# Minibinder design against a Paraglaciecola RelE/ParE family toxin

The target is a type II toxin-antitoxin system RelE/ParE family toxin from Paraglaciecola.

Target sequence: MVQYFTVNISEGAKQDLENIFDYIFNNSKNFSIASNFVLKLNKALVKSLSFSPTKHPIYKNKIRKFIYPQNTNYVAYFEIFDETKEVIIHIITDTKQYTRYMNLS

Starting binder sequence: MSEEEKSEKEKKLEKLKKSIYFLVVLAVPATNDLEVWEKLLERMDEYREISGSEDIYEEIMKEIKKYSGDPRTVENFKKKLEEVKKRRKQ

Modelled complex:
């Protein structure tokens, strides 16, 4: 029997996806290119994290890290709530841009 | 309509189109997120009202068809939009 989790994207992570969308749109000038890119990322997140989300390594404390296999510059940080069978995605980022958060004083 | 009103109308429509394209990104993988689907419908309805045409619905259906090699994705999207419309009462 396959057990799945409901994947919920936080408001902050929804904003993260929109920022990625805007970045791709600004470079391509094409809504379709931006939407297709971010849709593939979002579909991969939902599919991968709804099934056996524990296979993704712990990053820090209860936060786990998903690396997008089709473009490893993109990562997501999420938390599993096993009692409710829920995954909450907290952060979705481009690692090249995320470096500024790692360097904040 | 003045040129200032046309420019402001076009800016509004462009912002709505961006929002619609992005909300499709959230909605298609997450069929259970009613808030996203309700917002998507709201934005599409607003676009139609301002533009005076159904072009946005047809444009989005074409995009979803391009994203998927599975025609069931387009049918599922249509079914979900109708479901959300019924829930909006009045």

All structures and binding outcomes here are computed predictions, untested by experiment.

Variant 1. Evaluated K17A, Y21P and L26A, all in the binder's first helix. This binder is predicted to bind far more weakly than the starting design. Originally, binder K17 rests on target F31, Y21 on target F21 and F31, and L26 on target K14. The variant has no reliable pose. Shorter side chains and a helix-breaking proline could each be responsible.

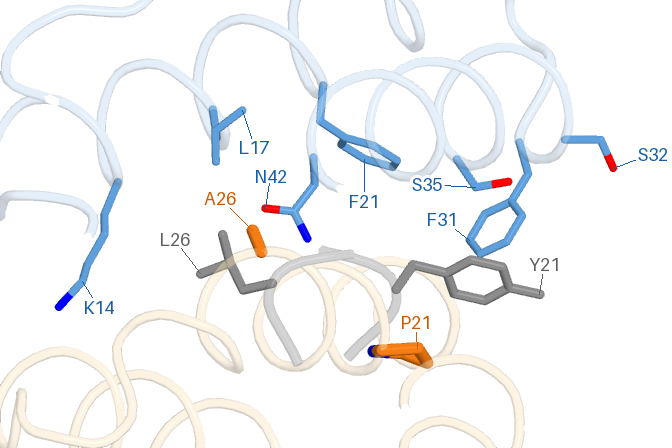
Y21P and L26A near target K14, F21 and F31, with old side chains gray, new ones orange and target residues blue. Dashes in these pictures mark polar contacts in a single prediction; the text counts only contacts that most of the models share.

Variant 2. With F22Y, L26Q and D33E, predicted binding deteriorates sharply relative to the starting design. Binder Y22 keeps the phenylalanine's packing on target L17, E18 and F21 and adds a hydrogen bond to the target K14 backbone. However, binder Q26 loses the leucine's contact with target K14, and loop residue E33 loses the aspartate's salt bridge to it. Binder K18 also gives up its salt bridge to target E18, and P29 leaves target K43. These losses probably outweigh the new bond.

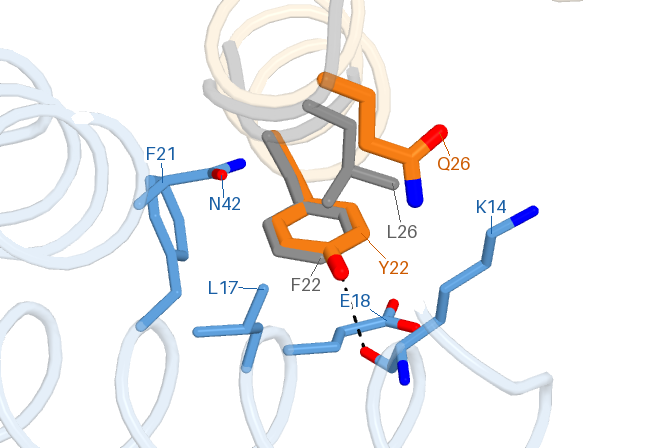
F22Y and L26Q with target K14, L17, E18 and F21.

Variant 3. One would expect the K17L, Y21S and V24T variant to bind more weakly than the starting design. Binder L17 still touches target F31, and position 24 makes no lasting contact either way. Binder S21 reaches target F21 but no longer F31, while binder E14 leaves target F31 and E63 stops packing on target S32. Losing the tyrosine ring is a plausible cause, though it is not tested alone.

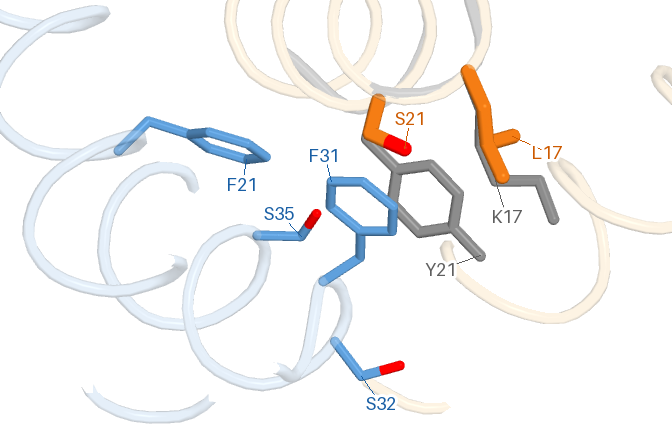
Y21S and K17L with target F21, F31, S32 and S35.

Variant 4. Evaluated E14V, K17Y and F22E in the first helix. Predicted binding is far weaker than for the starting design. Binder E14 and K17 previously lie against target F31, and F22 covers target L17, E18 and F21. No dependable pose emerges for the variant. A glutamate on that largely hydrophobic patch, beside acidic target E18, is a likely contributor.

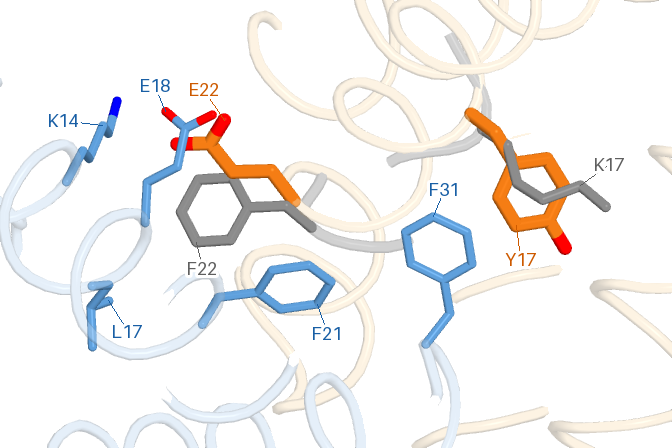
F22E and K17Y laid onto the earlier design's pose, with target L17, E18, F21 and F31.

Variant 5. For K17M, L26V and P29E, predicted binding falls far below that of the starting design. The mutations replace binder residues touching target F31 (K17), target K14 (L26) and target L39, N42 and K43 (P29, in the loop after the first helix). The variant cannot be placed with confidence, so contacts do not show which change matters.

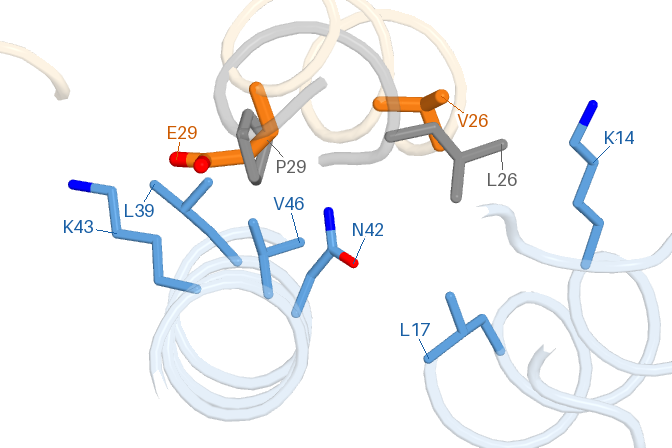
P29E and L26V with target K14, L39, N42 and K43.

Variant 6. One would expect the E63F variant to bind more tightly than the starting design. In the binder's third helix, E63 touches and hydrogen-bonds to target S32. Phenylalanine gives up that bond but spreads across target S32, S35, N36 and L39. Covering this uncharged helical surface appears to be worth more than the polar contact. E63F is carried forward.

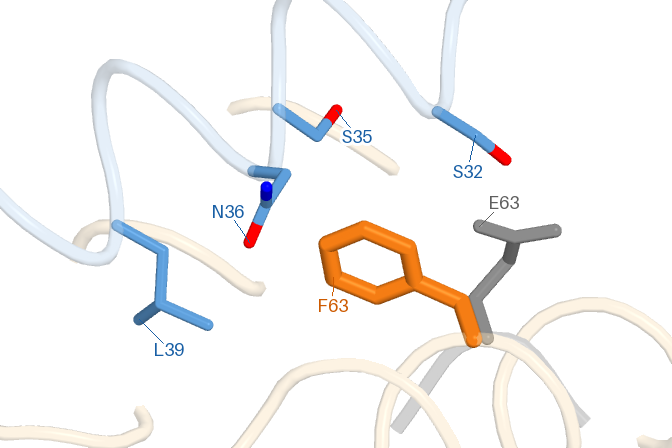
E63F with target S32, S35, N36 and L39.

Variant 7. Evaluated V25G in the first helix. This binder is predicted to bind more strongly than the best design so far. Glycine loses the valine's packing on target S35, V38 and L39 but keeps the backbone hydrogen bond to target N42. Binder Y21 gains packing on target S32 and S35 and a backbone hydrogen bond with S35, while binder P29 leaves target V46 and F63 leaves target L39. The branched valine may have kept the helices from settling together. V25G is carried forward.

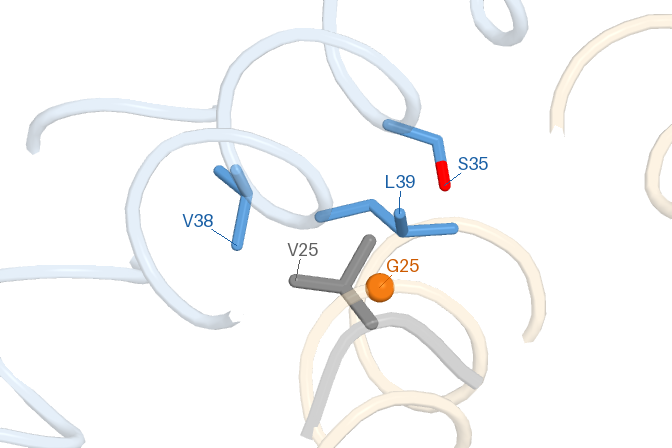
V25G with target S35, V38 and L39.

Variant 8. With K18R, G25A and Y67N, predicted binding improves on the best design so far. Binder K18 at this stage packs on target F21 and F31 and pairs with target D22. Arginine keeps all of this and also packs and forms a salt bridge with target E18, as suits its broad charged group. Binder A25 restores contact with target S35, V38 and L39 using only a methyl group. In the third helix, binder N67 keeps the tyrosine's contact with target N36 but not S32. Binder L26 also gains target L17, and F63 regains target L39. The credit cannot be divided, and all three mutations are carried forward.

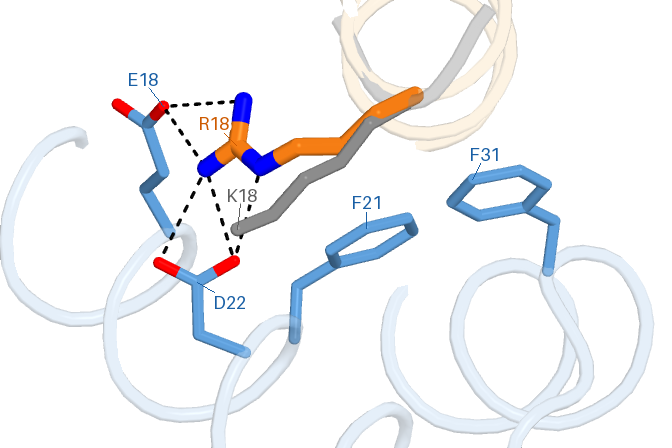
K18R with target E18, F21, D22 and F31.

Variant 9. One would expect the I50V variant to bind about as tightly as the best design so far. This position in the binder's second helix makes no lasting target contact with either side chain, which probably explains the indifference. I50 stays.

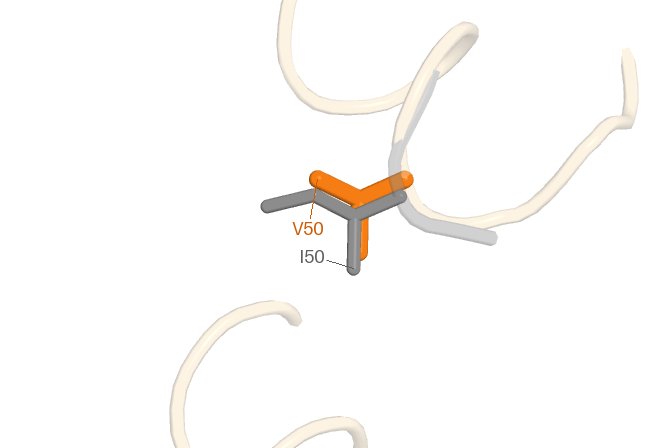
I50V, with no target residue close enough to draw.

Variant 10. Evaluated R18I, Y21S and V24L. This binder is predicted to bind far more weakly than the best design so far. Binder I18 touches target F25 and F31 but loses the arginine's packing on target F21 and its salt bridges to target E18 and D22. Binder S21 retains target F21, F31 and the backbone bond with S35, but stops packing on S32 and S35. Binder position 24 grazes target S35 instead of L39. Binder E14 also leaves target F31, and F63 leaves target N36. Lost charge pairing and a smaller side chain at 21 may both contribute.

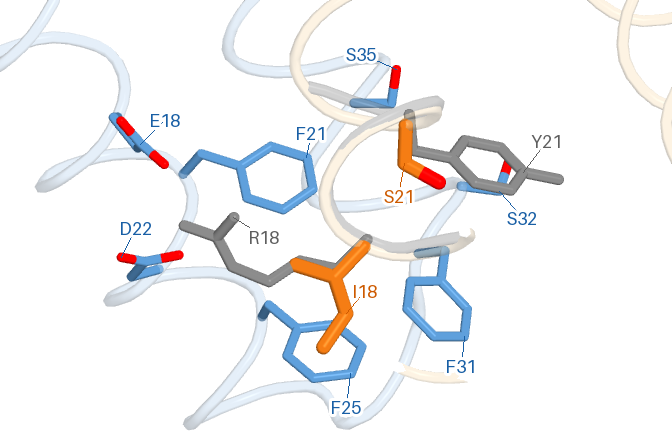
Y21S and R18I with target E18, F21, D22, F25, F31 and S35.

Variant 11. For R18Y, Y21I and L26Q, predicted binding drops steeply relative to the best design so far. The mutations remove the binder's charge partner for target E18 and D22, its ring against target F21 and F31, and its leucine on target K14 and L17. With no trustworthy pose, the individual effects remain unknown.

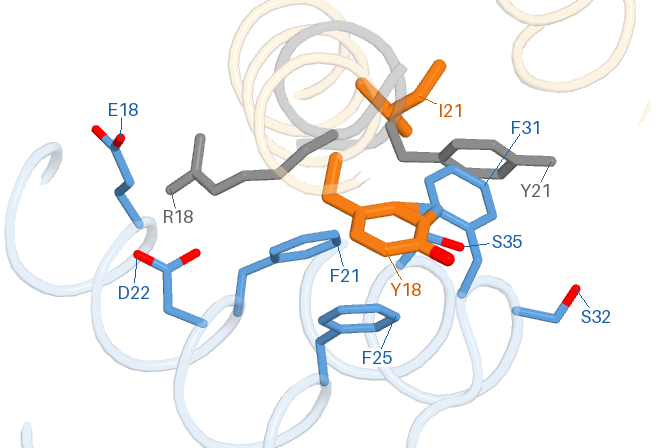
R18Y and Y21I with target E18, F21, D22 and F31.

Variant 12. One would expect the K17R variant to bind about as well as the best design so far. Both side chains lie against target F31 from the binder's first helix. Either long, basic residue seems able to supply this contact, and K17 stays.

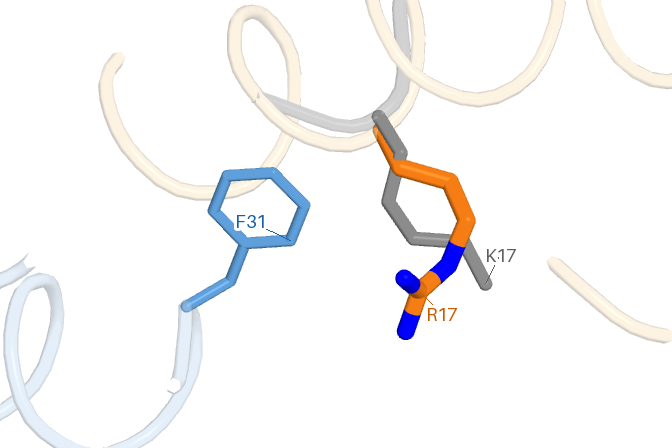
K17R with target F31.

Variant 13. Evaluated S68D, in the loop after the third helix. Predicted binding is about equal to that of the best design so far. The serine has no lasting target contact, whereas aspartate forms a salt bridge with target K43. An ion pair at the edge of an interface may barely repay the cost of displacing water. S68 stays.

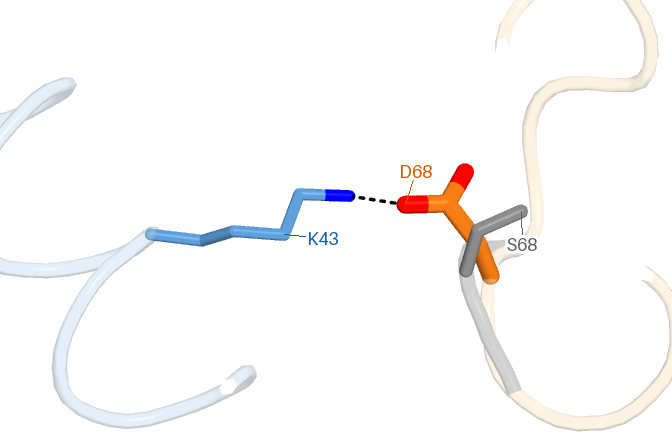
S68D with target K43.

Variant 14. With P29D, predicted binding is essentially unchanged from the best design so far. The loop proline packs on target L39, N42 and K43. Aspartate touches only K43, forming a salt bridge with it, and binder A25 loses its backbone hydrogen bond to target N42. The gain and losses appear to cancel, and P29 stays.

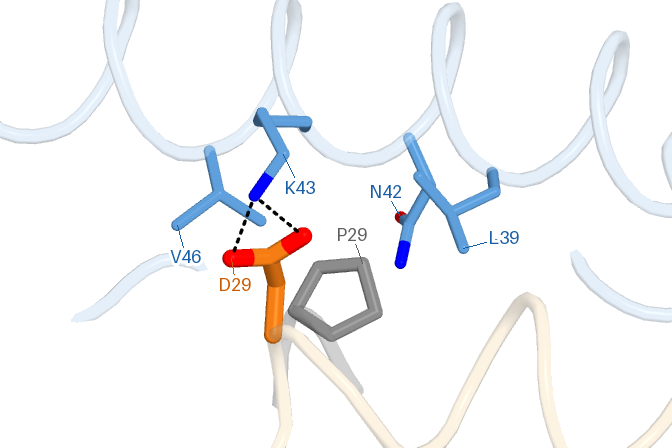
P29D with target L39, N42 and K43.

Variant 15. One would expect the F22D variant to bind far more weakly than the best design so far. The aspartate still touches target E18 and F21, but loses the phenylalanine's contact with target L17 and puts a negative charge beside E18. Binder R18 loses its packing and salt bridge with target E18 and picks up target F25, while binder L26 leaves target K14. This single mutation suggests that the patch needs hydrophobic cover and tolerates an acid poorly.

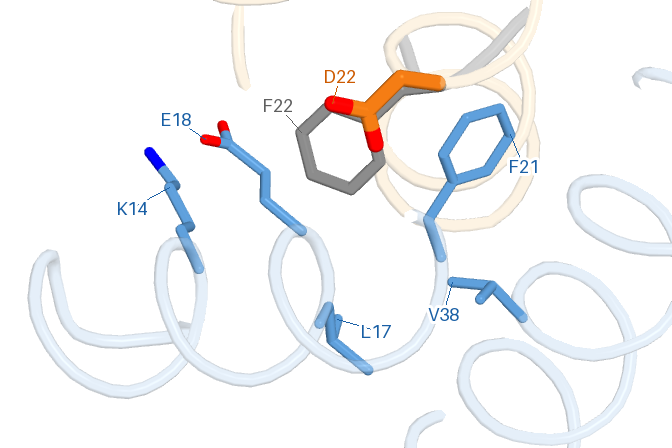
F22D with target K14, L17, E18 and F21.

Variant 16. Evaluated F22N, A25L and L26W. Predicted binding is far weaker than for the best design so far, and the pose is unreliable. Asparagine replaces the binder's ring on target L17, E18 and F21. Larger side chains replace binder A25, which faces target S35, V38 and L39, and L26, which faces target K14 and L17. Lost hydrophobic cover and crowding are both plausible causes.

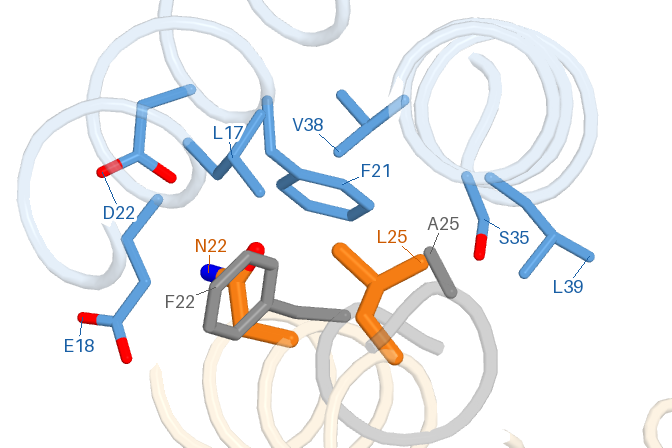
A25L and F22N with target L17, E18, F21, S35, V38 and L39.

Variant 17. For Y21L, P29L and D33W, predicted binding deteriorates greatly relative to the best design so far. The binder gives up its tyrosine on target F21, F31, S32 and S35, its proline on target L39, N42 and K43, and its aspartate paired with target K14. No convincing pose remains to separate these effects.

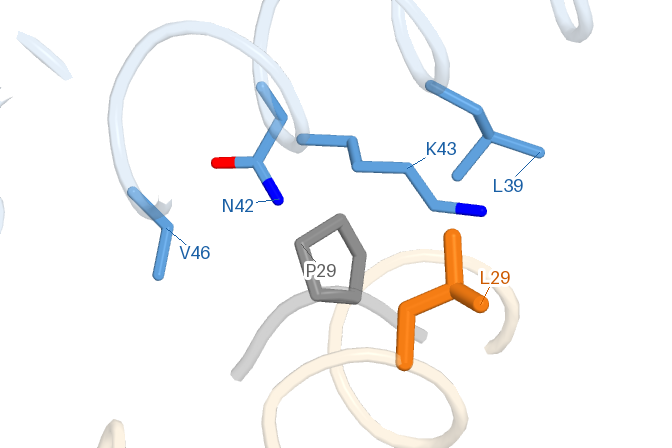
P29L with target L39, N42, K43 and V46.

The best design overall is variant 8, which carries K18R, V25A, E63F and Y67N relative to the start. It is predicted to bind far better than the starting design, with a confidently modelled interface.

Final binder sequence: MSEEEKSEKEKKLEKLKRSIYFLVALAVPATNDLEVWEKLLERMDEYREISGSEDIYEEIMKFIKKNSGDPRTVENFKKKLEEVKKRRKQ

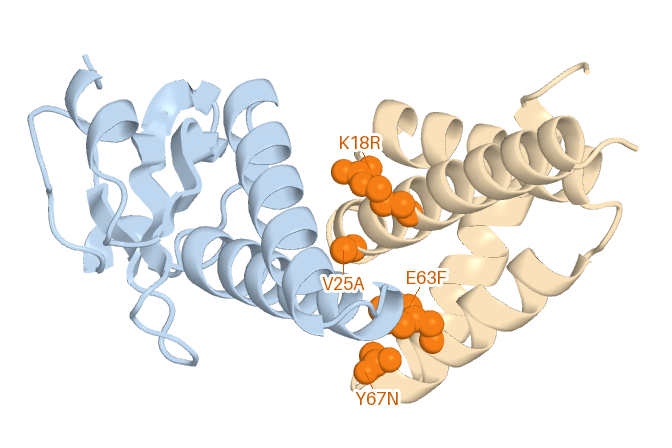
The whole final complex, with the target pale blue, the binder pale orange and side chains that differ from the start as orange spheres.

The predictions favor a binder whose first helix covers target L17, F21, F31 and L39, supported by its third helix. Binder position 22 does well with phenylalanine on target L17 and F21, and position 63 with phenylalanine across target S32, S35, N36 and L39. Position 25 favors a small residue: glycine outperforms valine, and the best design has alanine. Tyrosine at binder 21, leucine at 26 and a long basic residue at 18, reaching target E18 and D22, also appear useful, as does binder D33 paired with target K14. These four positions are only ever changed alongside others, so their individual value is less certain.

The predictions argue against an acid at binder 22 and, more tentatively, against bulk at 25 or removing the ring at 21 or the charge at 18. Added salt bridges to target K43 and conservative swaps at binder 17 or 50 bring no predicted gain.